# Designing a nanobody against Trypanosoma actin-related protein 2/3 complex subunit 5

Target sequence: MSRMAPLLDKVENIPFPNLTFPHIRNIASELVTMGASDADIERELTSLTSQQQDTLMKVLYCCLEHDSKSSSTYFRWHAKLYALVGPGSITRVLTEKKV

Starting nanobody, numbered sequentially along its chain: EVQLVESGGGLVQAGGSLRLSCAASGFTLSTYYATWYRQAPGKEREWVAAISPDGYTLYADSVKGRFTISRDNSKNTVYLQMNSLKPEDTAVYYCNVDSDYDDYEYEDYWGQGTQVTVSS

Here is the predicted structure of the unmutated complex.
Amino acid sequence: MSRMAPLLDKVENIPFPNLTFPHIRNIASELVTMGASDADIERELTSLTSQQQDTLMKVLYCCLEHDSKSSSTYFRWHAKLYALVGPGSITRVLTEKKV
Amino acid sequence: EVQLVESGGGLVQAGGSLRLSCAASGFTLSTYYATWYRQAPGKEREWVAAISPDGYTLYADSVKGRFTISRDNSKNTVYLQMNSLKPEDTAVYYCNVDSDYDDYEYEDYWGQGTQVTVSS
Repeated sequence: MSRMAPLLDKVENIPFPNLTFPHIRNIASELVTMGASDADIERELTSLTSQQQDTLMKVLYCCLEHDSKSSSTYFRWHAKLYALVGPGSITRVLTEKKV
Repeated sequence: EVQLVESGGGLVQAGGSLRLSCAASGFTLSTYYATWYRQAPGKEREWVAAISPDGYTLYADSVKGRFTISRDNSKNTVYLQMNSLKPEDTAVYYCNVDSDYDDYEYEDYWGQGTQVTVSS
């Protein structure tokens, strides 16, 4: 059962330009404390819906921007998510932020 | 003996270029995630660029388009090519590498840092 899905659902309605670190602090804490292997990350990510995956992509950009000290964890999750969903997810997320 | 050593720092004029190296000995980097960090005096350490074992890269907004991270597994080394350097890039640059959390034990290693000073 995904521990991330209910947390992602709570923030999915926040447009990316308005998403801030306080909105996603609980998600960030879960990512950092989970101690997930690459296999664990892949398993968690495949359990998410496409909308939850896009929300997580936005969350990870916010985490990388605002919590540099845990960036290796956030980058590991980001890299695995990118491998799963492809460059189209990045384009959607970044287009939303820039508009 | 296990070592991770940064090199290539120095003094350079604004607009110039430097290439930092992060060379590993005593272990193989090919399956590690690598991240370059920097820390300016009086500031918190910040991430700059990262590369996955599969070669996927990501950059902080402040360096995008100017810096390039790369990996050469045959030399057991990660690089940071820094172009169009600005005075605000002045910092000690650190290389960090970390392994997967899987079957044995998580390992991460840090270098001692290399100073980059960009004069105006």

All structures and binding changes described here are computed predictions, not experimental observations.

## The CDRs around target D38, F75 and R76

Round 1. If we make S52M + D102Y in the starting binder, our first incumbent, do we lose predicted affinity?

Result: Yes, predicted affinity falls sharply. Binder S52 in CDR2 rests against target F75, while D102 in CDR3 only grazes target S37. The variant has no reliable bound pose. Methionine may crowd F75, but the two replacements cannot be judged separately.

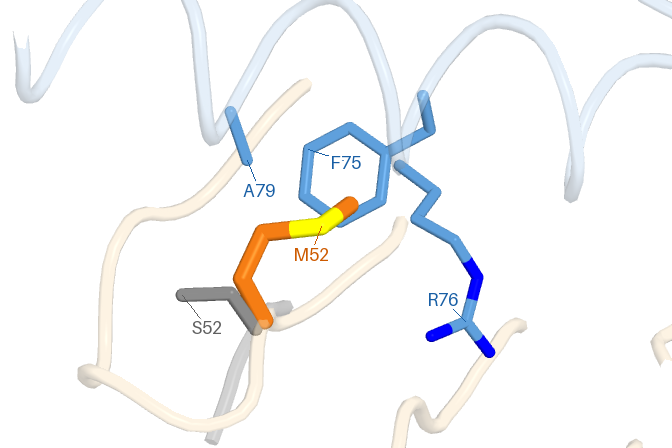
S52M overlaid on the earlier pose near target F75, R76 and A79, with the old side chain gray, the new one orange and target residues blue. In every panel, a dashed line is a polar contact in that particular model; only those that persist from model to model count as bonds in the text.

Round 2. Is the modelled effect of Y33F on affinity positive, negative, or null?

Result: Strongly negative in the model. Binder Y33 in CDR1 hydrogen-bonds to target D38 and lies against D38, F75 and R76. Phenylalanine keeps the ring but lacks the hydroxyl, and no convincing complex emerges, suggesting that the hydrogen bond is an anchor.

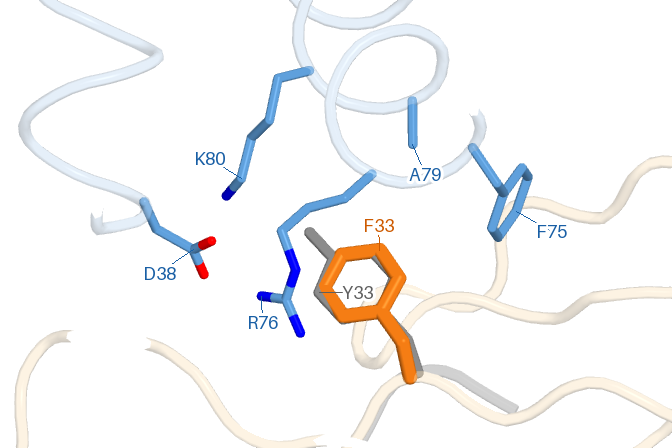
Y33F beside target D38, F75 and R76.

Round 3. What happens to predicted affinity when D100I is introduced?

Result: It is predicted to fall steeply. Binder D100 in CDR3 forms a salt bridge with target R76 and a hydrogen bond to the backbone of target D38, despite that residue's matching charge. Isoleucine's side chain can make neither bond, which may explain why the pose becomes uncertain.

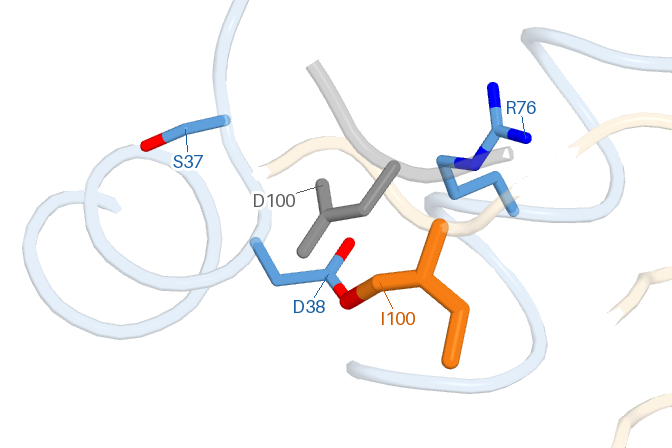
D100I beside target S37, D38 and R76.

Round 4. Should I expect A50E + D100Y to boost binding?

Result: No, expect a large decline. Binder A50 in CDR2 touches target F75, an unwelcoming neighbour for glutamate, and tyrosine at 100 gives up the charge that pairs with target R76. Either could be why the variant cannot be placed reliably.

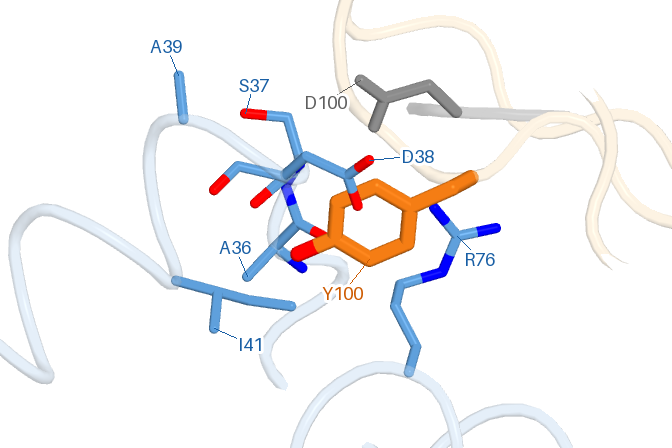
D100Y overlaid on the earlier pose near target S37, D38 and R76.

Round 5. How would you summarise the binding consequence of Y101E?

Result: Reduced predicted binding. Binder Y101 in CDR3 leans on the target loop of G35, A36 and S37, whereas glutamate finds no lasting contact. Lost packing is a plausible cause.

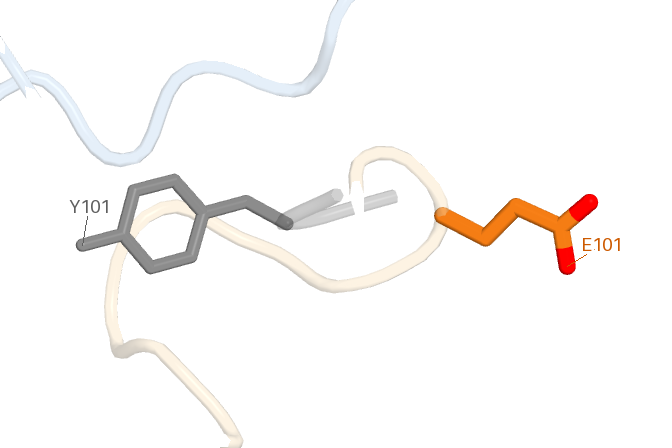
Y101E, with the old binder overlaid on the new pose.

Round 6. If we make A50W, do we lose predicted affinity?

Result: Yes, the predicted loss is large. The methyl group of binder A50 already reaches target F75, so tryptophan probably has too little room. No dependable pose is available to confirm this.

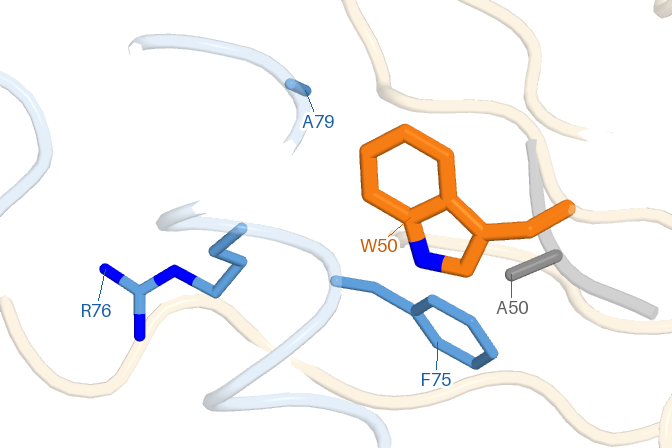
A50W beside target F75, R76 and A79.

Round 7. Is the computed effect of Y33D positive, negative, or null?

Result: Negative, with far weaker computed binding and no settled pose. Aspartate removes the ring that meets target F75 and R76, and it may repel target D38, the tyrosine's hydrogen-bond partner.

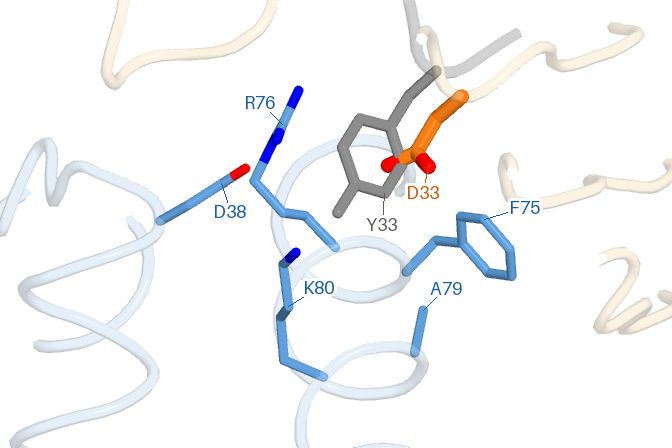
Y33D beside target D38, F75 and R76.

Round 8. What happens to modelled affinity with S52G + Y101A?

Result: Modelled affinity drops a long way. Both replacements trim side chains that touch the target, S52 at target F75 and Y101 along target G35 to S37. Either loss could matter, and the variant's position is too uncertain to show which.

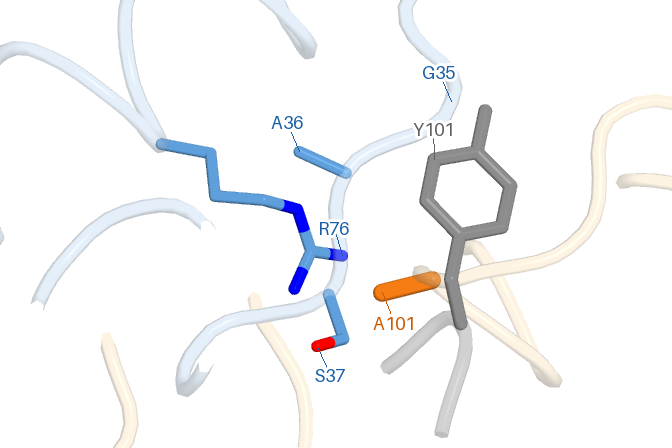
Y101A overlaid on the earlier pose near target G35, A36, S37 and R76.

Round 9. Should I expect Y33N + S52F to boost binding?

Result: No, expect a severe decline. Asparagine is probably too short to reproduce Y33's contacts with target D38, F75 and R76, while phenylalanine may be too bulky where serine meets F75. No trustworthy pose results, and the starting design remains the incumbent.

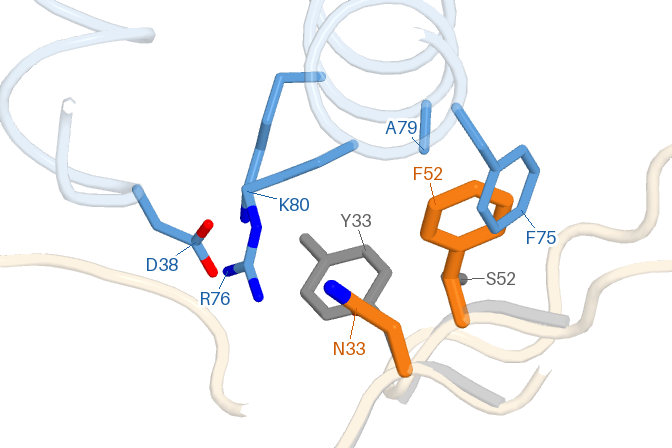
Y33N + S52F overlaid on the earlier pose near target D38, F75 and R76.

## Along the target helix from S72 to Y82

Round 10. What, in brief, is the binding consequence of D98E?

Result: Enhanced predicted binding. Binder D98 in CDR3 only just reaches target S72 and R76, whereas glutamate hydrogen-bonds to S72. The extra methylene apparently carries the same charge into bonding range. E98 joins the incumbent.

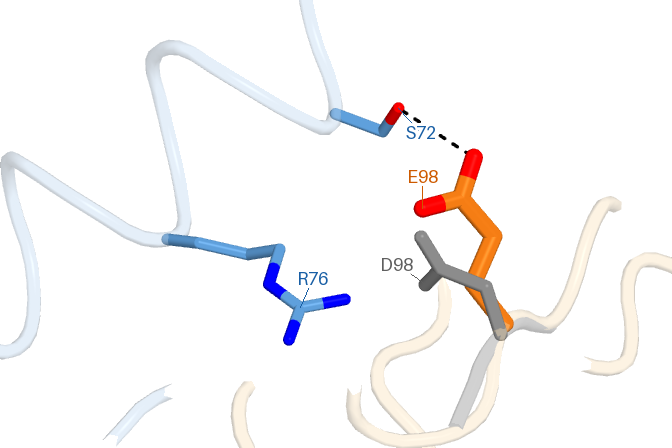
D98E beside target S72 and R76.

Round 11. If we make Y33D with E98 in place, do we lose predicted affinity?

Result: Yes, predicted affinity again plunges, and the pose is unresolved. The new bond to target S72 does not seem to compensate for losing the tyrosine's hold on target D38, F75 and R76.

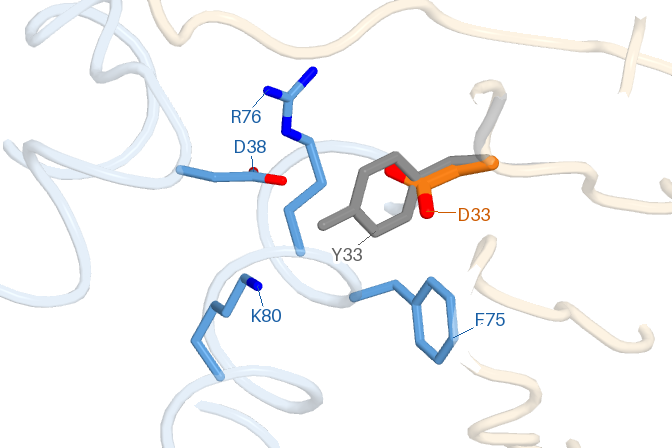
Y33D overlaid on the earlier pose near target D38, F75, R76 and K80.

Round 12. Is the predicted effect of S52D + Y56H positive, negative, or null?

Result: The prediction is strongly negative. Binder Y56 in CDR2 spreads across target F75, H78, A79 and Y82 and hydrogen-bonds to H78. Histidine offers a smaller ring, and aspartate at 52 brings a charge beside F75. Both may hurt, though there is no firm pose to inspect.

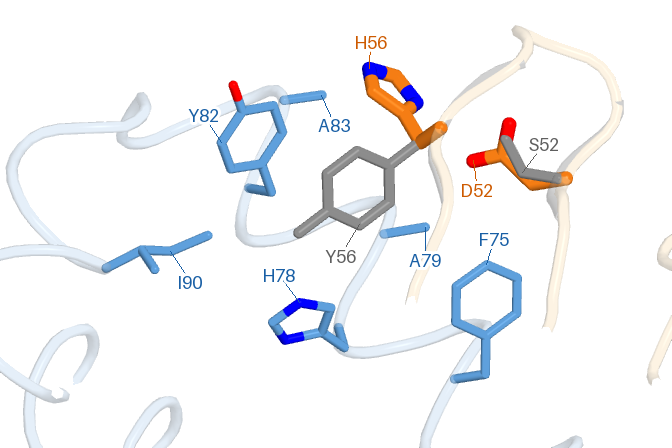
S52D + Y56H overlaid on the earlier pose near target F75, H78, A79 and Y82.

Round 13. What happens to computed affinity when D54E + Y56F is introduced?

Result: Computed affinity falls heavily, and no clear binding mode remains. Binder D54 in CDR2 merely brushes target K80, so suspicion rests on losing the Y56 hydroxyl and its bond to target H78. Neither replacement is tested alone, however.

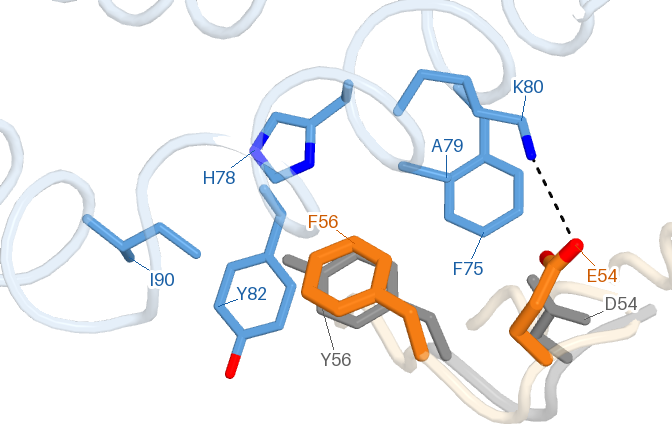
D54E + Y56F beside target F75, H78, K80 and Y82.

## CDR3 and the surroundings of target R76

Round 14. Should I expect Y101R + D103R to boost binding?

Result: Yes, a boost is predicted. Where binder Y101 touches target G35 and S37, arginine instead hydrogen-bonds to target S72 and T73 and lies along T73 and R76. These helix contacts may outweigh repulsion from R76. Binder position 103 has no stable contact before or after, but its charge reversal could contribute. Both replacements enter the incumbent.

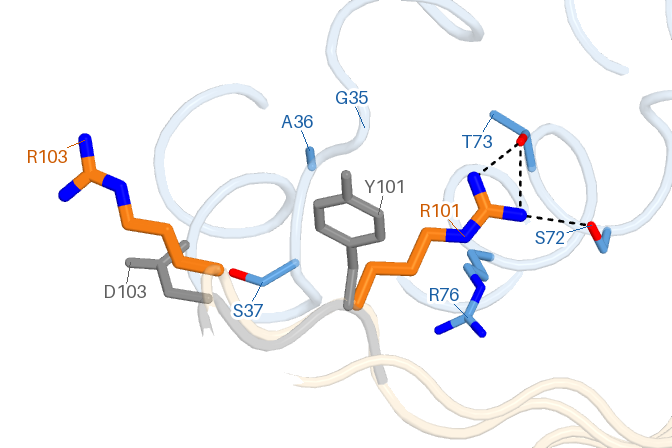
Y101R + D103R with target G35, S37, S72, T73 and R76.

Round 15. How would you summarise the binding consequence of E107Q?

Result: Essentially unaltered predicted binding. Neither side chain at binder position 107 engages the target consistently. The salt bridge between binder D100 and target R76 disappears with no evident net cost. The incumbent keeps E107.

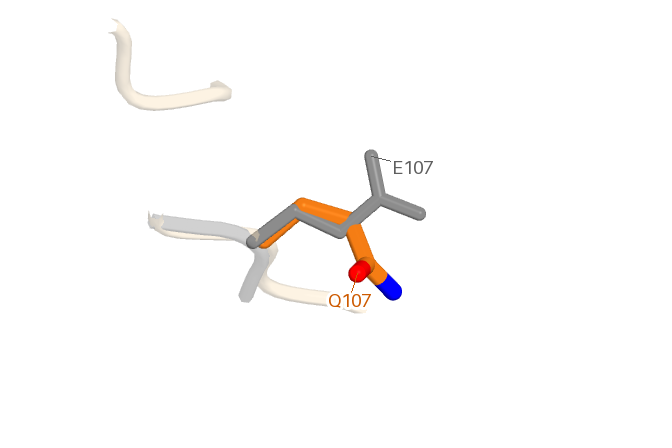
E107Q in the binder.

Round 16. If we make E105Y + E107Q, do we lose predicted affinity?

Result: No, we gain predicted affinity, and both replacements are carried forward. Since E107Q alone is neutral, E105Y appears to make the difference, at least alongside Q107. The contacts do not explain why: neither position steadily touches the target before or after, and binder D100 again loses its salt bridge to target R76.

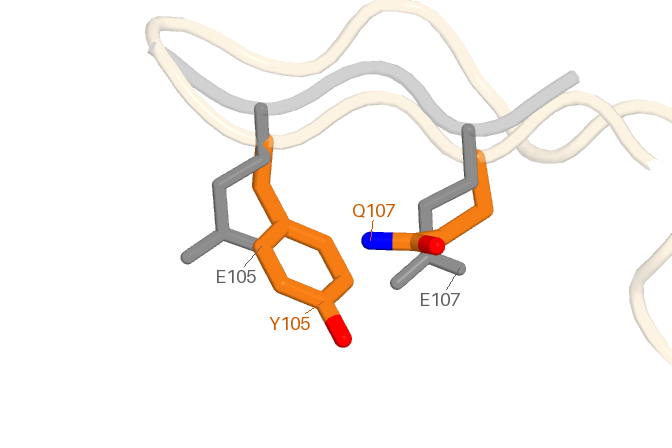
E105Y + E107Q in the binder.

Round 17. Is the modelled effect of R101K + Y106F positive, negative, or null?

Result: Negative in the model. Lysine at 101 stays against positively charged target R76 but lacks arginine's hydrogen bond to target T73. That is a plausible cause, although Y106F may share the blame; both rings only skim R76.

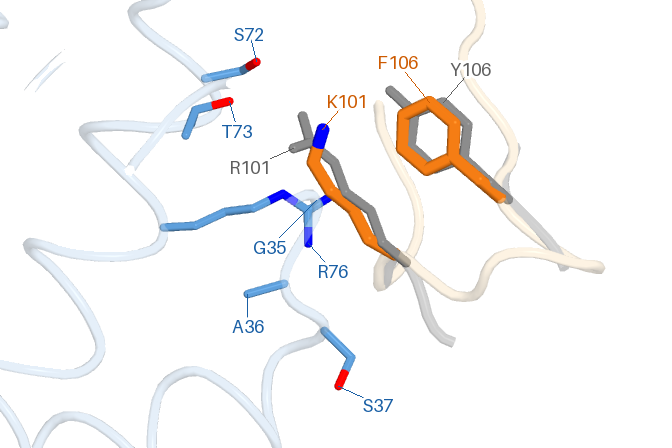
R101K + Y106F with target S72, T73 and R76.

Round 18. What happens to predicted affinity when S99E is introduced?

Result: Predicted affinity falls, so the incumbent stands. Binder position 99 hydrogen-bonds to target R76 through its backbone with either side chain, leaving the decline unexplained by contacts.

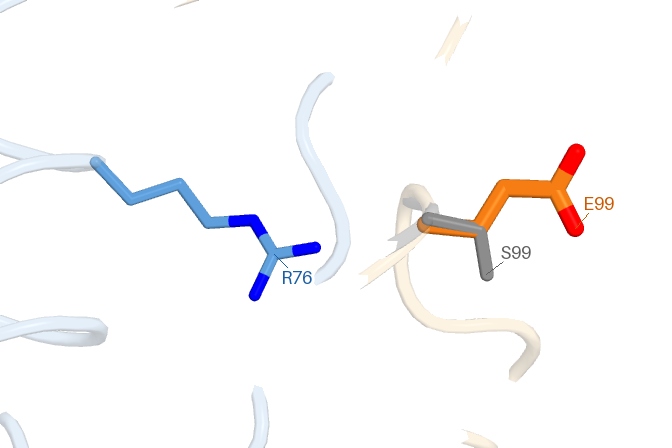
S99E beside target R76.

## The whole interface

The best design carries D98E + Y101R + D103R + E105Y + E107Q and is predicted to bind far better than the start, in a confidently modelled complex.

Final sequence: EVQLVESGGGLVQAGGSLRLSCAASGFTLSTYYATWYRQAPGKEREWVAAISPDGYTLYADSVKGRFTISRDNSKNTVYLQMNSLKPEDTAVYYCNVESDRDRYYYQDYWGQGTQVTVSS

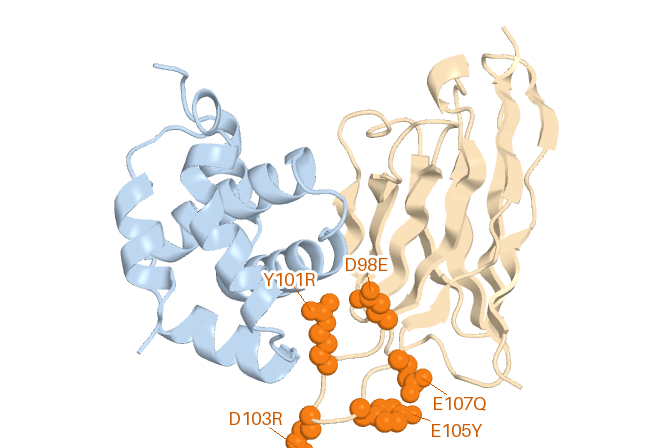
The final complex, with the target pale blue, the binder pale orange and side chains that differ from the start as orange spheres.

The predictions favor tyrosine at binder positions 33 and 56, providing rings against target F75 and hydrogen bonds to target D38 and H78, respectively. Small binder residues A50 and S52, together with L58, complete the packing around F75. In the framework, Y37 bonds to target S71 and W47 meets target L64, S68 and S71, although these two and L58 are never varied.

In CDR3, the predictions favor long polar side chains that reach the target helix. In the final model, binder E98 bonds to target S72 and forms a salt bridge with R76, while binder R101 bonds to target T73. Binder S99 and D100 are best retained, the latter still bonding to the backbone of target D38. Binder R103, Y105 and Q107 accompany predicted gains without steady contacts.

The predictions argue against removing the Y33 hydroxyl, putting tryptophan at 50 or isoleucine at 100, and placing glutamate at 99 or 101. Paired replacements also caution, less conclusively, against adding charge beside target F75, resizing binder S52, or exchanging binder Y56 or R101 even for a close chemical relative.